# Mutating a minibinder against an HTH marR-type protein

The target is an HTH marR-type domain-containing protein from Thermodesulfobacteriota.

Target sequence: MEIGEKVIAVLFRASETIKKDLDLTYKNYGLTFSQYNVLRILNNSKNGQNTVSNTSKIMLVSSSNITGLTQRLEKNGLILRKQDPGDERITVLEITPKGSRILKNIQDSHLSKINIYLKHFPSQKQRELLEDLKLVYRDVRKK

Starting binder sequence: SAKAIEAKSAYKLFMFIGSLTGEQEAFEAANSAMEVEEEAESLSDEEFERLMDDLDARLERLTR

The predicted pose of the binder on its target:
Amino acid sequence: MEIGEKVIAVLFRASETIKKDLDLTYKNYGLTFSQYNVLRILNNSKNGQNTVSNTSKIMLVSSSNITGLTQRLEKNGLILRKQDPGDERITVLEITPKGSRILKNIQDSHLSKINIYLKHFPSQKQRELLEDLKLVYRDVRKK
Amino acid sequence: SAKAIEAKSAYKLFMFIGSLTGEQEAFEAANSAMEVEEEAESLSDEEFERLMDDLDARLERLTR
């Protein structure tokens, strides 16, 4: 196997394995990918709040899918659901302190795993790796 | 189609970045990529390439 073929084979295997390993963090809390991302969106929103309408647009899912998806989150105390004081037809979702703590635990686990994956590379080598991979991506996309 | 496959790949990448960082810009880029995927068959090659170049600029910004 040529050195370039070895590079591509290892890159593909590593990316698949890393994605699976990172996905375990939110799955260990009983969250689907979509439920986890609702929490991420709310946590990055002003006052931890966003409307169902805006959240569904960001997630590219229907409002009915958001309603079903968030019912479990609400039941588990990770979010609150309330009506906008100015218009009771507008549903507002808000992340709770419990939801924020779970996100922090997941983010800490992500960072810990990434540090382990990259433990042999000081920051300068990580930057060099990033730029090299960007060049590979650019050539693949352009072709 | 090849255009649809490429746009869907961009969607998956931005959703992954959003799941790691929580940055709303990543989720918005994922939404834009899916819109490109949905219209891929009706886009000219020139229009598709321009939209994909915009997504690449967003990726560069997110990974700076």
């Amino acid at each position: 196997m040529e050195i370039g073929e070895k590079v591509i084979a290892v890159l593909f295997r590593a990316s698949e394995t890393i994605k699976k390993d990172l996905d375990l963090t939110y799955k260990n809390y009983g969250l689907t990918f979509s439920q986890y991302n609702v929490l991420r969106i709310l946590n990055n929103s002003k006052n931890g709040q966003n409307t169902v309408s805006n959240t569904s647009k960001i997630m590219l899912v229907s409002s009915s899918n958001i309603t079903g998806l968030t019912q479990r989150l609400e039941k588990n105390g990770l979010i609150l659901r309330k009506q906008d004081p100015g218009d009771e037809r507008i549903t507002v979702l808000e992340i709770t302190p419990k939801g924020s703590r779970i996100l922090k635990n997941i983010q800490d686990s992500h960072l810990s795993k990434i540090n382990i994956y990259l433990k042999h590379f000081p920051s300068q080598k990580q930057r060099e790796l990033l730029e090299d991979l960007k060049l590979v991506y650019r050539d693949v996309r352009k072709k | 189609s090849a255009k649809a496959i490429e746009a869907k790949s961009a969607y998956k990448l931005f959703m992954f970045i959003g799941s790691l960082t929580g940055e709303q810009e990543a989720f918005e880029a994922a939404n834009s990529a899916m819109e490109v995927e949905e219209e891929a068959e009706s886009l000219s090659d020139e229009e598709f390439e321009r939209l994909m170049d915009d997504l690449d600029a967003r990726l560069e910004r997110l990974t700076r």

Every gain, loss or lack of change described here, like every structure, is computed rather than measured.

## Helix 1 and the following loop

The binder's loop residue Gly22 makes a backbone hydrogen bond to the target's Asn44. What does Gly22→Ala do to the starting design, our first incumbent?

Prediction: The candidate is predicted to bind far worse and cannot be placed reliably on the target. Glycine can adopt backbone angles that strain other residues, and this loop may need them.

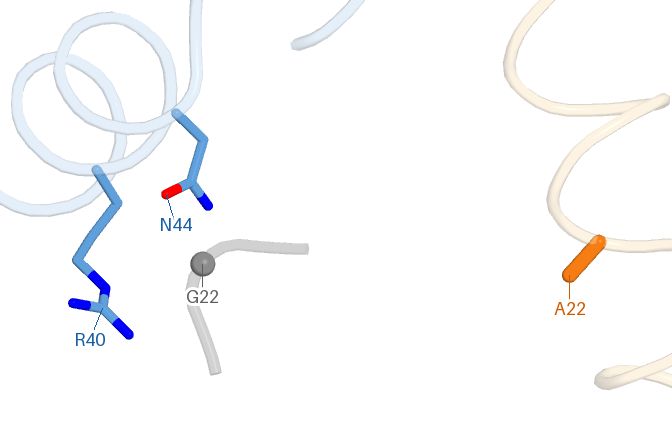
Gly22→Ala, laid onto the incumbent's pose near Arg40 and Asn44, with the old side chain gray, the new one orange and target residues blue. Each close-up shows one of several predicted models, with close polar atoms joined by dashes; only those that persist from model to model count as bonds in the text.

Gly18, in the binder's helix 1, only grazes the target's Asn37 and Arg40. How does Gly18→Ile fare?

Prediction: The modelled interaction gets weaker, and the binding position becomes uncertain. A branched side chain probably lacks room where the helix passes the target.

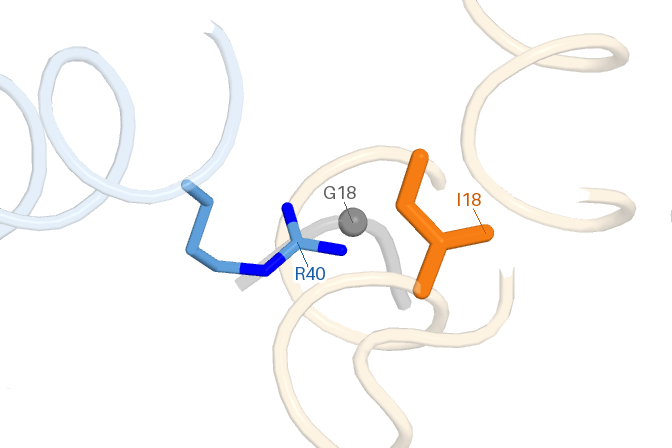
Gly18→Ile beside the target's Arg40.

The binder's Ser19 rests against the target's Phe33 and Tyr36, and its backbone hydrogen-bonds to Tyr36. What follows from Ser19→Ala?

Prediction: Binding is expected to stay about the same, so the incumbent remains. Alanine keeps these contacts, and the binder's Leu20 gains one with the target's Ile114. The serine hydroxyl appears dispensable.

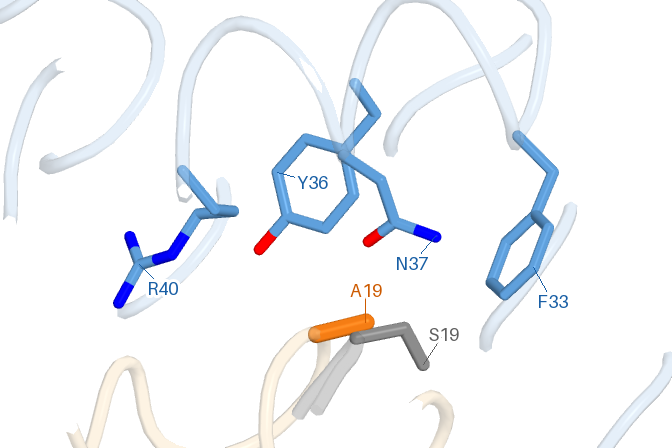
Ser19→Ala among the target's Phe33, Tyr36, Asn37 and Arg40.

In the binder's helix 3, Glu49 and Glu60 form salt bridges with the target's Arg141 and Lys134, respectively. What if Glu49→Tyr and Glu60→Gln accompany Ser19→Thr, next to the target's Phe33 and Tyr36?

Prediction: The combination is expected to hurt, and no dependable complex emerges. Removing the negative charges could be responsible, as could crowding by threonine's extra methyl group.

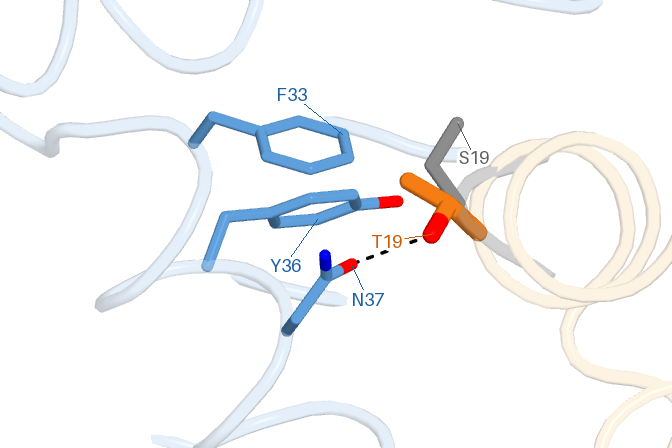
Ser19→Thr with the target's Phe33, Tyr36 and Asn37.

The binder's Glu23 brushes the target's Asn44, while Phe27 in helix 2 lies against the target's Asn37, Arg40, Ile41 and Ile58. What comes of Glu23→Tyr and Phe27→Leu, together with Ser19→Phe at the Phe33 and Tyr36 contact?

Prediction: This candidate is predicted to bind much worse, with no settled orientation. A ring may not fit at position 19, and leucine may underfill the space at 27, but the effects cannot be separated.

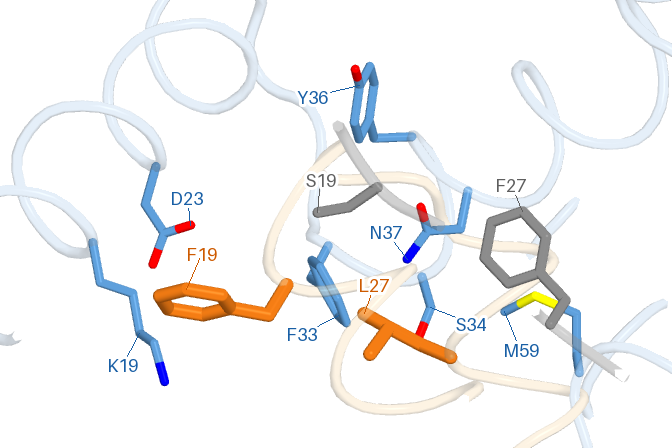
Ser19→Phe and Phe27→Leu, laid onto the incumbent's pose, with target residues including Phe33, Tyr36 and Asn37.

## Helix 3 and the aromatic patch opposite helix 1

Met52, in the binder's helix 3, makes only glancing contact with the target's Arg141. Does Met52→Leu change anything?

Prediction: The modelled interaction is essentially unchanged, and the mutation is not kept. Leucine sits more fully against Arg141, but the binder's Glu6 loses its salt bridge to that arginine. The two changes may offset each other.

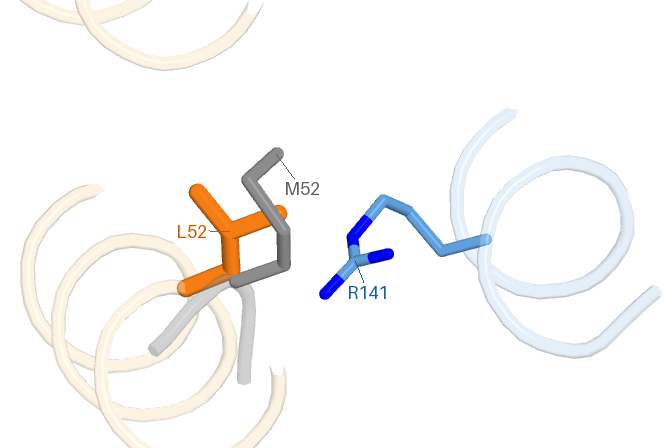
Met52→Leu beside the target's Arg141.

The binder's Phe16 leans on the target's Lys19 and Leu22, and Gln24 on its Ile58. The binder's Asp56 hydrogen-bonds to the target's Tyr137 and lies against Arg141 in a salt bridge. What do Phe16→Ile, Gln24→Leu and Asp56→Thr do together?

Prediction: They are expected to hurt badly, leaving the placement unresolved. Threonine cannot form aspartate's salt bridge, and isoleucine offers less surface than phenylalanine. Either could contribute, and Leu24 cannot be judged separately.

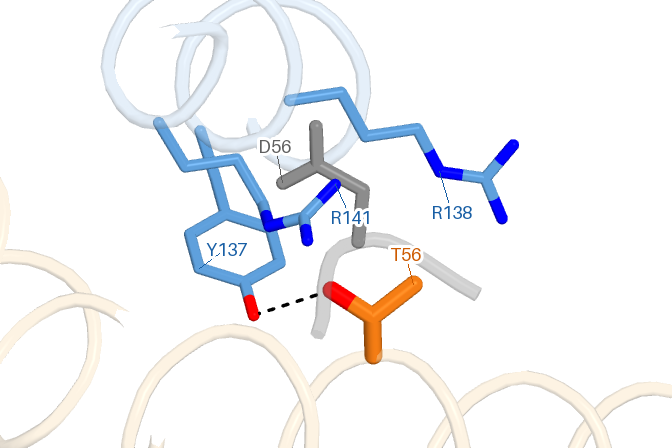
Asp56→Thr with the target's Tyr137, Arg138 and Arg141.

The binder's Leu59 contacts the target's Tyr137. What happens when Leu59→Phe joins Ser19→Ala, by the target's Phe33 and Tyr36, and Glu23→Lys, just within reach of its Asn44?

Prediction: The candidate is predicted to bind about as well as the incumbent, which stays. Phe59 still meets Tyr137, Lys23 only skims Asn44, and Ala19 holds Tyr36 but loses Phe33. The charge at position 23 seems to matter little, perhaps because its contact is so slight.

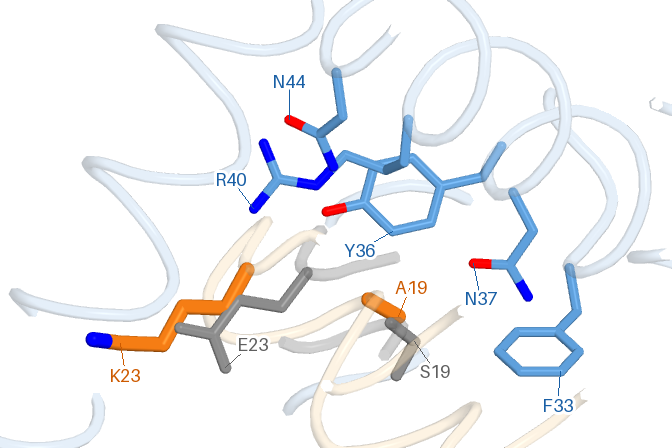
Ser19→Ala and Glu23→Lys with the target's Phe33, Tyr36, Asn37, Arg40 and Asn44.

How does the binder respond to Ser19→His at the target's Phe33 and Tyr36, Met52→Phe at the edge of its Arg141, and Asp56→Asn at the bonds to Tyr137 and Arg141?

Prediction: The modelled interaction gets weaker, and its geometry is unclear. Asparagine has aspartate's shape without its charge, and histidine may crowd position 19. Every larger residue tried at 19 belongs to a losing candidate, though always alongside other mutations.

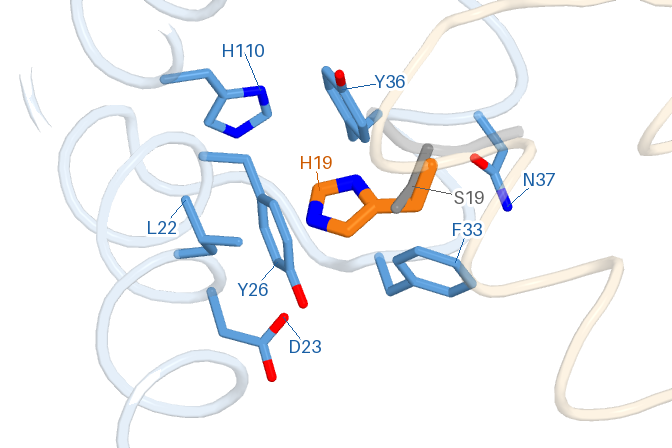
Ser19→His among target residues including Phe33, Tyr36, Asn37 and His110.

## Helix 2 and the target's basic residues

The ring of the binder's Phe27 touches the target's Asn37, Arg40, Ile41 and Ile58. What is the effect of adding a hydroxyl through Phe27→Tyr?

Prediction: This candidate is predicted to bind better and becomes the incumbent. Tyr27 hydrogen-bonds to Asn37 while staying against Asn37, Ile41 and Ile58, although the Arg40 contact drops out. The binder's Met15 also reaches the target's Met59. Tyrosine likely suits this mixed site by offering a ring to the isoleucines and a polar group to the asparagine.

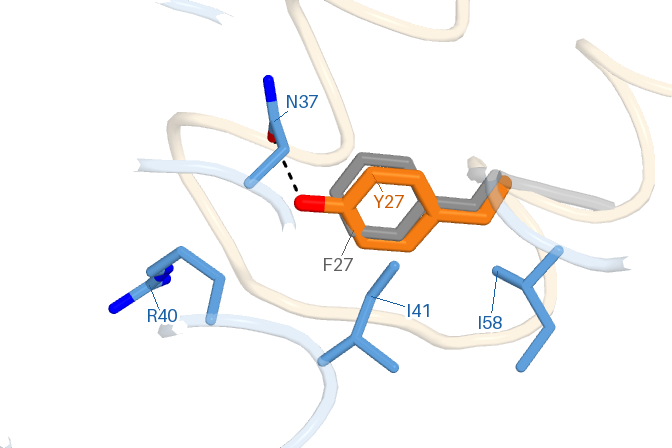
Phe27→Tyr with the target's Asn37, Arg40, Ile41 and Ile58.

The binder's Glu60 pairs with the target's Lys134. What does Glu60→Arg do to the Tyr27 incumbent?

Prediction: The mutation is expected to hurt. Arg60 finds no lasting partner, and the binder's Thr63 loses a hydrogen bond to Lys134. The likely cause is that an attractive pairing gives way to like charges.

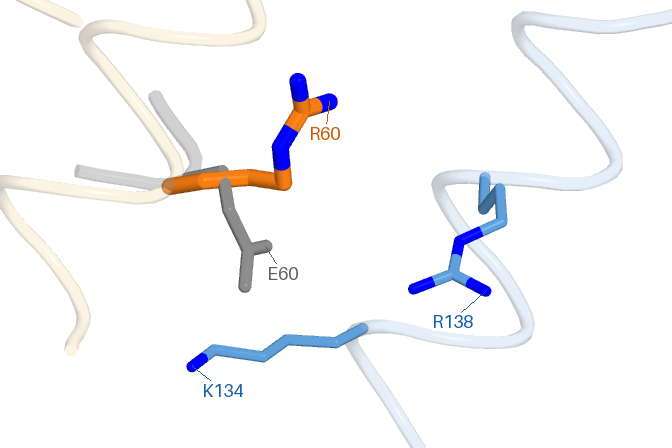
Glu60→Arg near the target's Lys134 and Arg138.

Consider the binder mutations Phe16→Tyr, Asp56→Ser and Glu60→Lys. The old residues engage the target's Lys19 and Leu22, its Tyr137 and Arg141, and its Lys134, respectively. What is the result?

Prediction: The modelled interaction gets much weaker. Tyr16 keeps Lys19 but trades Leu22 for Phe33, Ser56 scarcely reaches Arg141, and Lys60 has no stable contact. Losing both acids opposite a positive surface is a plausible explanation, consistent with Glu60→Arg, though Tyr16 may contribute.

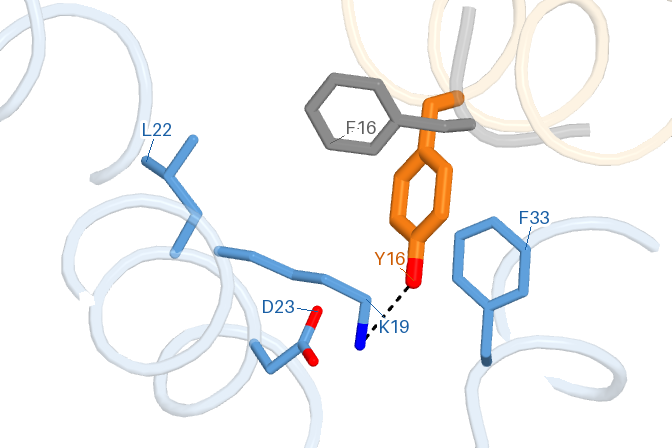
Phe16→Tyr with the target's Lys19, Leu22, Asp23 and Phe33.

In the incumbent, Thr21 makes a backbone hydrogen bond to the target's Arg40, while Gln24 and Met52 lightly touch the target's Ile58 and Arg141, respectively. How do Thr21→Ser, Gln24→Ile and Met52→Phe perform?

Prediction: Together they are expected to help, and all three enter the incumbent. Ser21 keeps the backbone bond, Ile24 settles against the target's Ile41 and Asn44, and Phe52 lies on Arg141. The binder's Ser19 gains a backbone hydrogen bond to Arg40, while its Met15 leaves the target's Met59 and its Asp56 fits less closely against Arg141. Added nonpolar contact may explain the gain, but no single mutation can be credited.

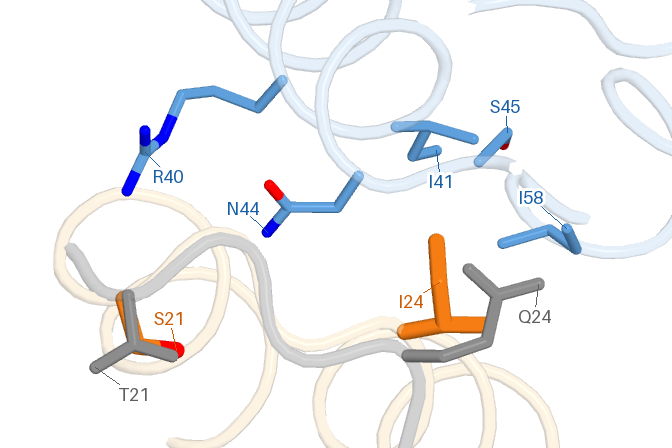
Gln24→Ile and Thr21→Ser with the target's Arg40, Ile41, Asn44, Ser45 and Ile58.

## The contact face and its margins

The binder's Tyr27 bonds to the target's Asn37 and touches Ile41 and Ile58. Its Met34 rests on the target's Leu60, and its Phe52 on Arg141. What follows from Tyr27→Phe, Met34→Leu and Phe52→Met?

Prediction: The candidate is predicted to bind far worse, and no trustworthy arrangement is found. Removing the hydroxyl that bonds to Asn37 is a reasonable suspect, given the earlier gain from tyrosine, but the other mutations may share the blame.

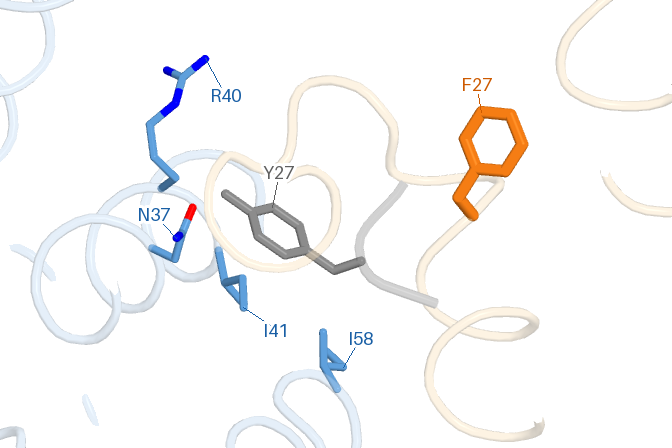
Tyr27→Phe, laid onto the incumbent's pose, with the target's Asn37, Arg40, Ile41 and Ile58.

Phe48, in the binder's helix 3, has no persistent contact with the target. What does Phe48→Tyr do?

Prediction: The modelled interaction gets weaker. Tyr48 also stays off the target, yet the binder's Glu6 loses its salt bridge to the target's Arg141. That bridge also disappears with the neutral Met52→Leu, so the contacts do not fully explain this result. The hydroxyl may disturb the binder's own packing.

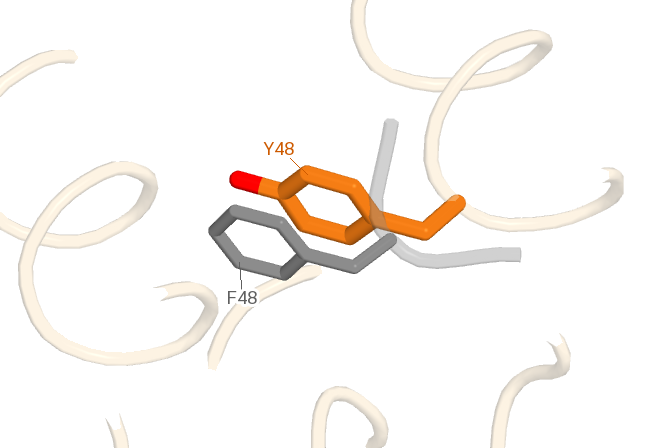
Phe48→Tyr, with no target residue near enough to be drawn.

The binder's Glu6 pairs with the target's Arg141, Gly22 bonds through its backbone to Asn44, and Leu59 contacts Tyr137. How do Glu6→Gln, Gly22→Gln and Leu59→Trp fare?

Prediction: The set is expected to hurt severely, and the binder's location is left in doubt. Replacing Gly22 could be enough, judging by Gly22→Ala, though the lost charge and bulky tryptophan may add to the cost.

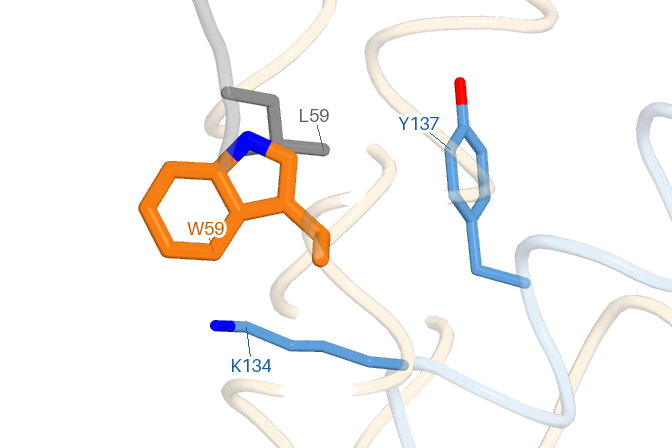
Leu59→Trp, laid onto the incumbent's pose, near the target's Lys134 and Tyr137.

The binder's Ser19 now contacts the target's Phe33 and Tyr36, with backbone bonds to Tyr36 and Arg40. What if Ser19→Ala is combined with Tyr27→Phe, at the target's Asn37, and Phe52→Met, at its Arg141?

Prediction: Again the modelled interaction gets far weaker, without a well-defined complex. Ala19 is tolerated earlier, which directs suspicion to the two reversions shared with the Met34→Leu candidate. The starting design docks with both Phe27 and Met52, so their cost probably depends on the surrounding sequence.

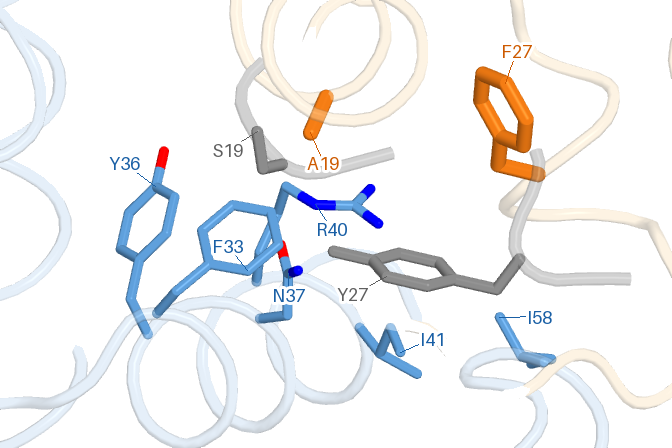
Ser19→Ala and Tyr27→Phe with the target's Phe33, Tyr36, Asn37, Arg40, Ile41 and Ile58.

Glu37, in the binder's helix 2, holds no steady contact with the target. What is the effect of Glu37→Tyr?

Prediction: This candidate is predicted to bind worse. Tyr37 gains no partner, while packing is lost between the binder's Leu20 and the target's His110, and between the binder's Asp56 and the target's Tyr137. The effect appears indirect, and the contacts do not reveal its cause.

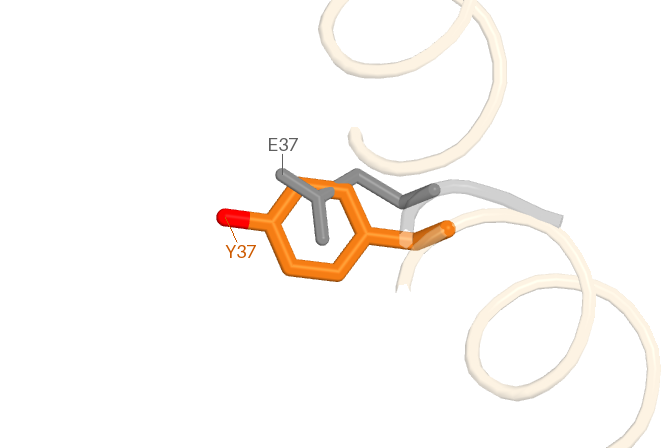
Glu37→Tyr, with no target residue within drawing range.

Neither Leu13 in the binder's helix 1 nor Glu38 in helix 2 consistently touches the target, whereas Phe52 lies on the target's Arg141. What do Leu13→Gly, Glu38→Lys and Phe52→Met do together?

Prediction: The candidate is predicted to bind better and replaces the incumbent. Gly13 remains out of contact, Lys38 just reaches the target's Leu60, and Met52 only grazes Arg141. These contacts do not account for the gain. Because Met52 is tolerated here, the loss of Tyr27 becomes the likelier cause of the two earlier setbacks that pair these reversions.

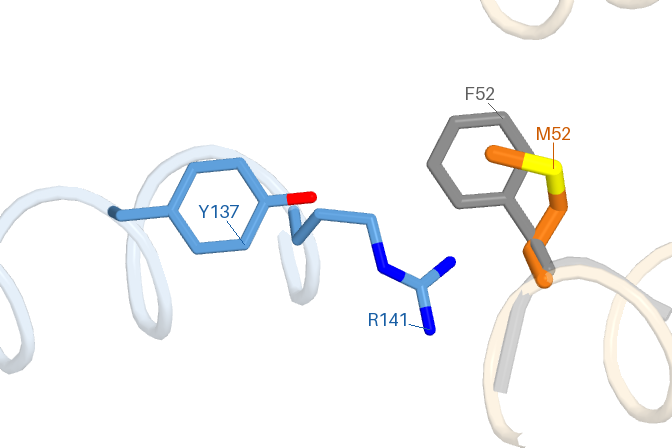
Phe52→Met with the target's Tyr137 and Arg141.

## What the target wants from a binder

The best design overall carries Leu13→Gly, Thr21→Ser, Gln24→Ile, Phe27→Tyr and Glu38→Lys, with position 52 back at methionine. It is predicted to bind far better than the starting design, and its interface is modelled with confidence.

Final binder sequence: SAKAIEAKSAYKGFMFIGSLSGEIEAYEAANSAMEVEKEAESLSDEEFERLMDDLDARLERLTR

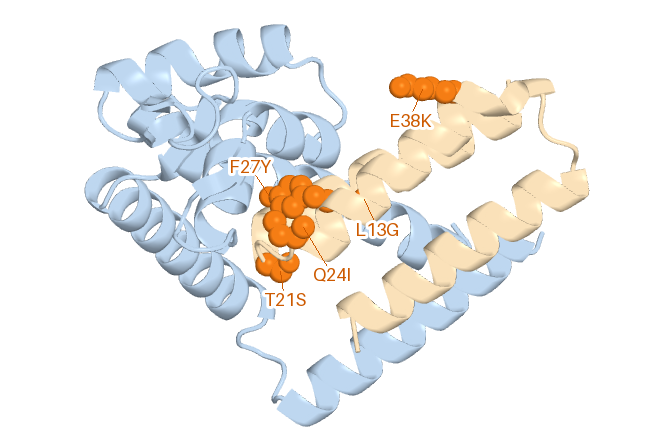
The whole final complex, with the target pale blue, the binder pale orange and side chains that differ from the start as orange spheres.

The predictions favor tyrosine at binder position 27, the only mutation that helps in isolation. Its ring covers the target's Ile41 and Ile58 while it hydrogen-bonds to Asn37. Nonpolar binder residues extend the contact: Ile24 on the target's Ile41, Met34 on Leu60, Met15 on Phe33, Phe16 on Lys19 and Leu22, and Leu20 on His110. Their individual contributions are untested.

Around the end of helix 1, the predictions favor small side chains: glycine at 18 and 22, and serine or alanine at 19. Backbone hydrogen bonds to the target's Tyr36, Arg40 and Asn44 anchor this stretch, and added bulk is best avoided.

Opposite the target's Lys134 and Arg141, they favor acids. The binder's Glu60 pairs with Lys134, while Glu6, Glu49, Asp53 and Asp56 gather around Arg141, with Asp56 also bonding to Tyr137. Binder positions 52 and 59 appear to accept more than one hydrophobic side chain. The predictions disfavor a positive charge at 60, candidates that replace Asp56, and tyrosine at 37 or 48, even though neither of those two positions steadily touches the target.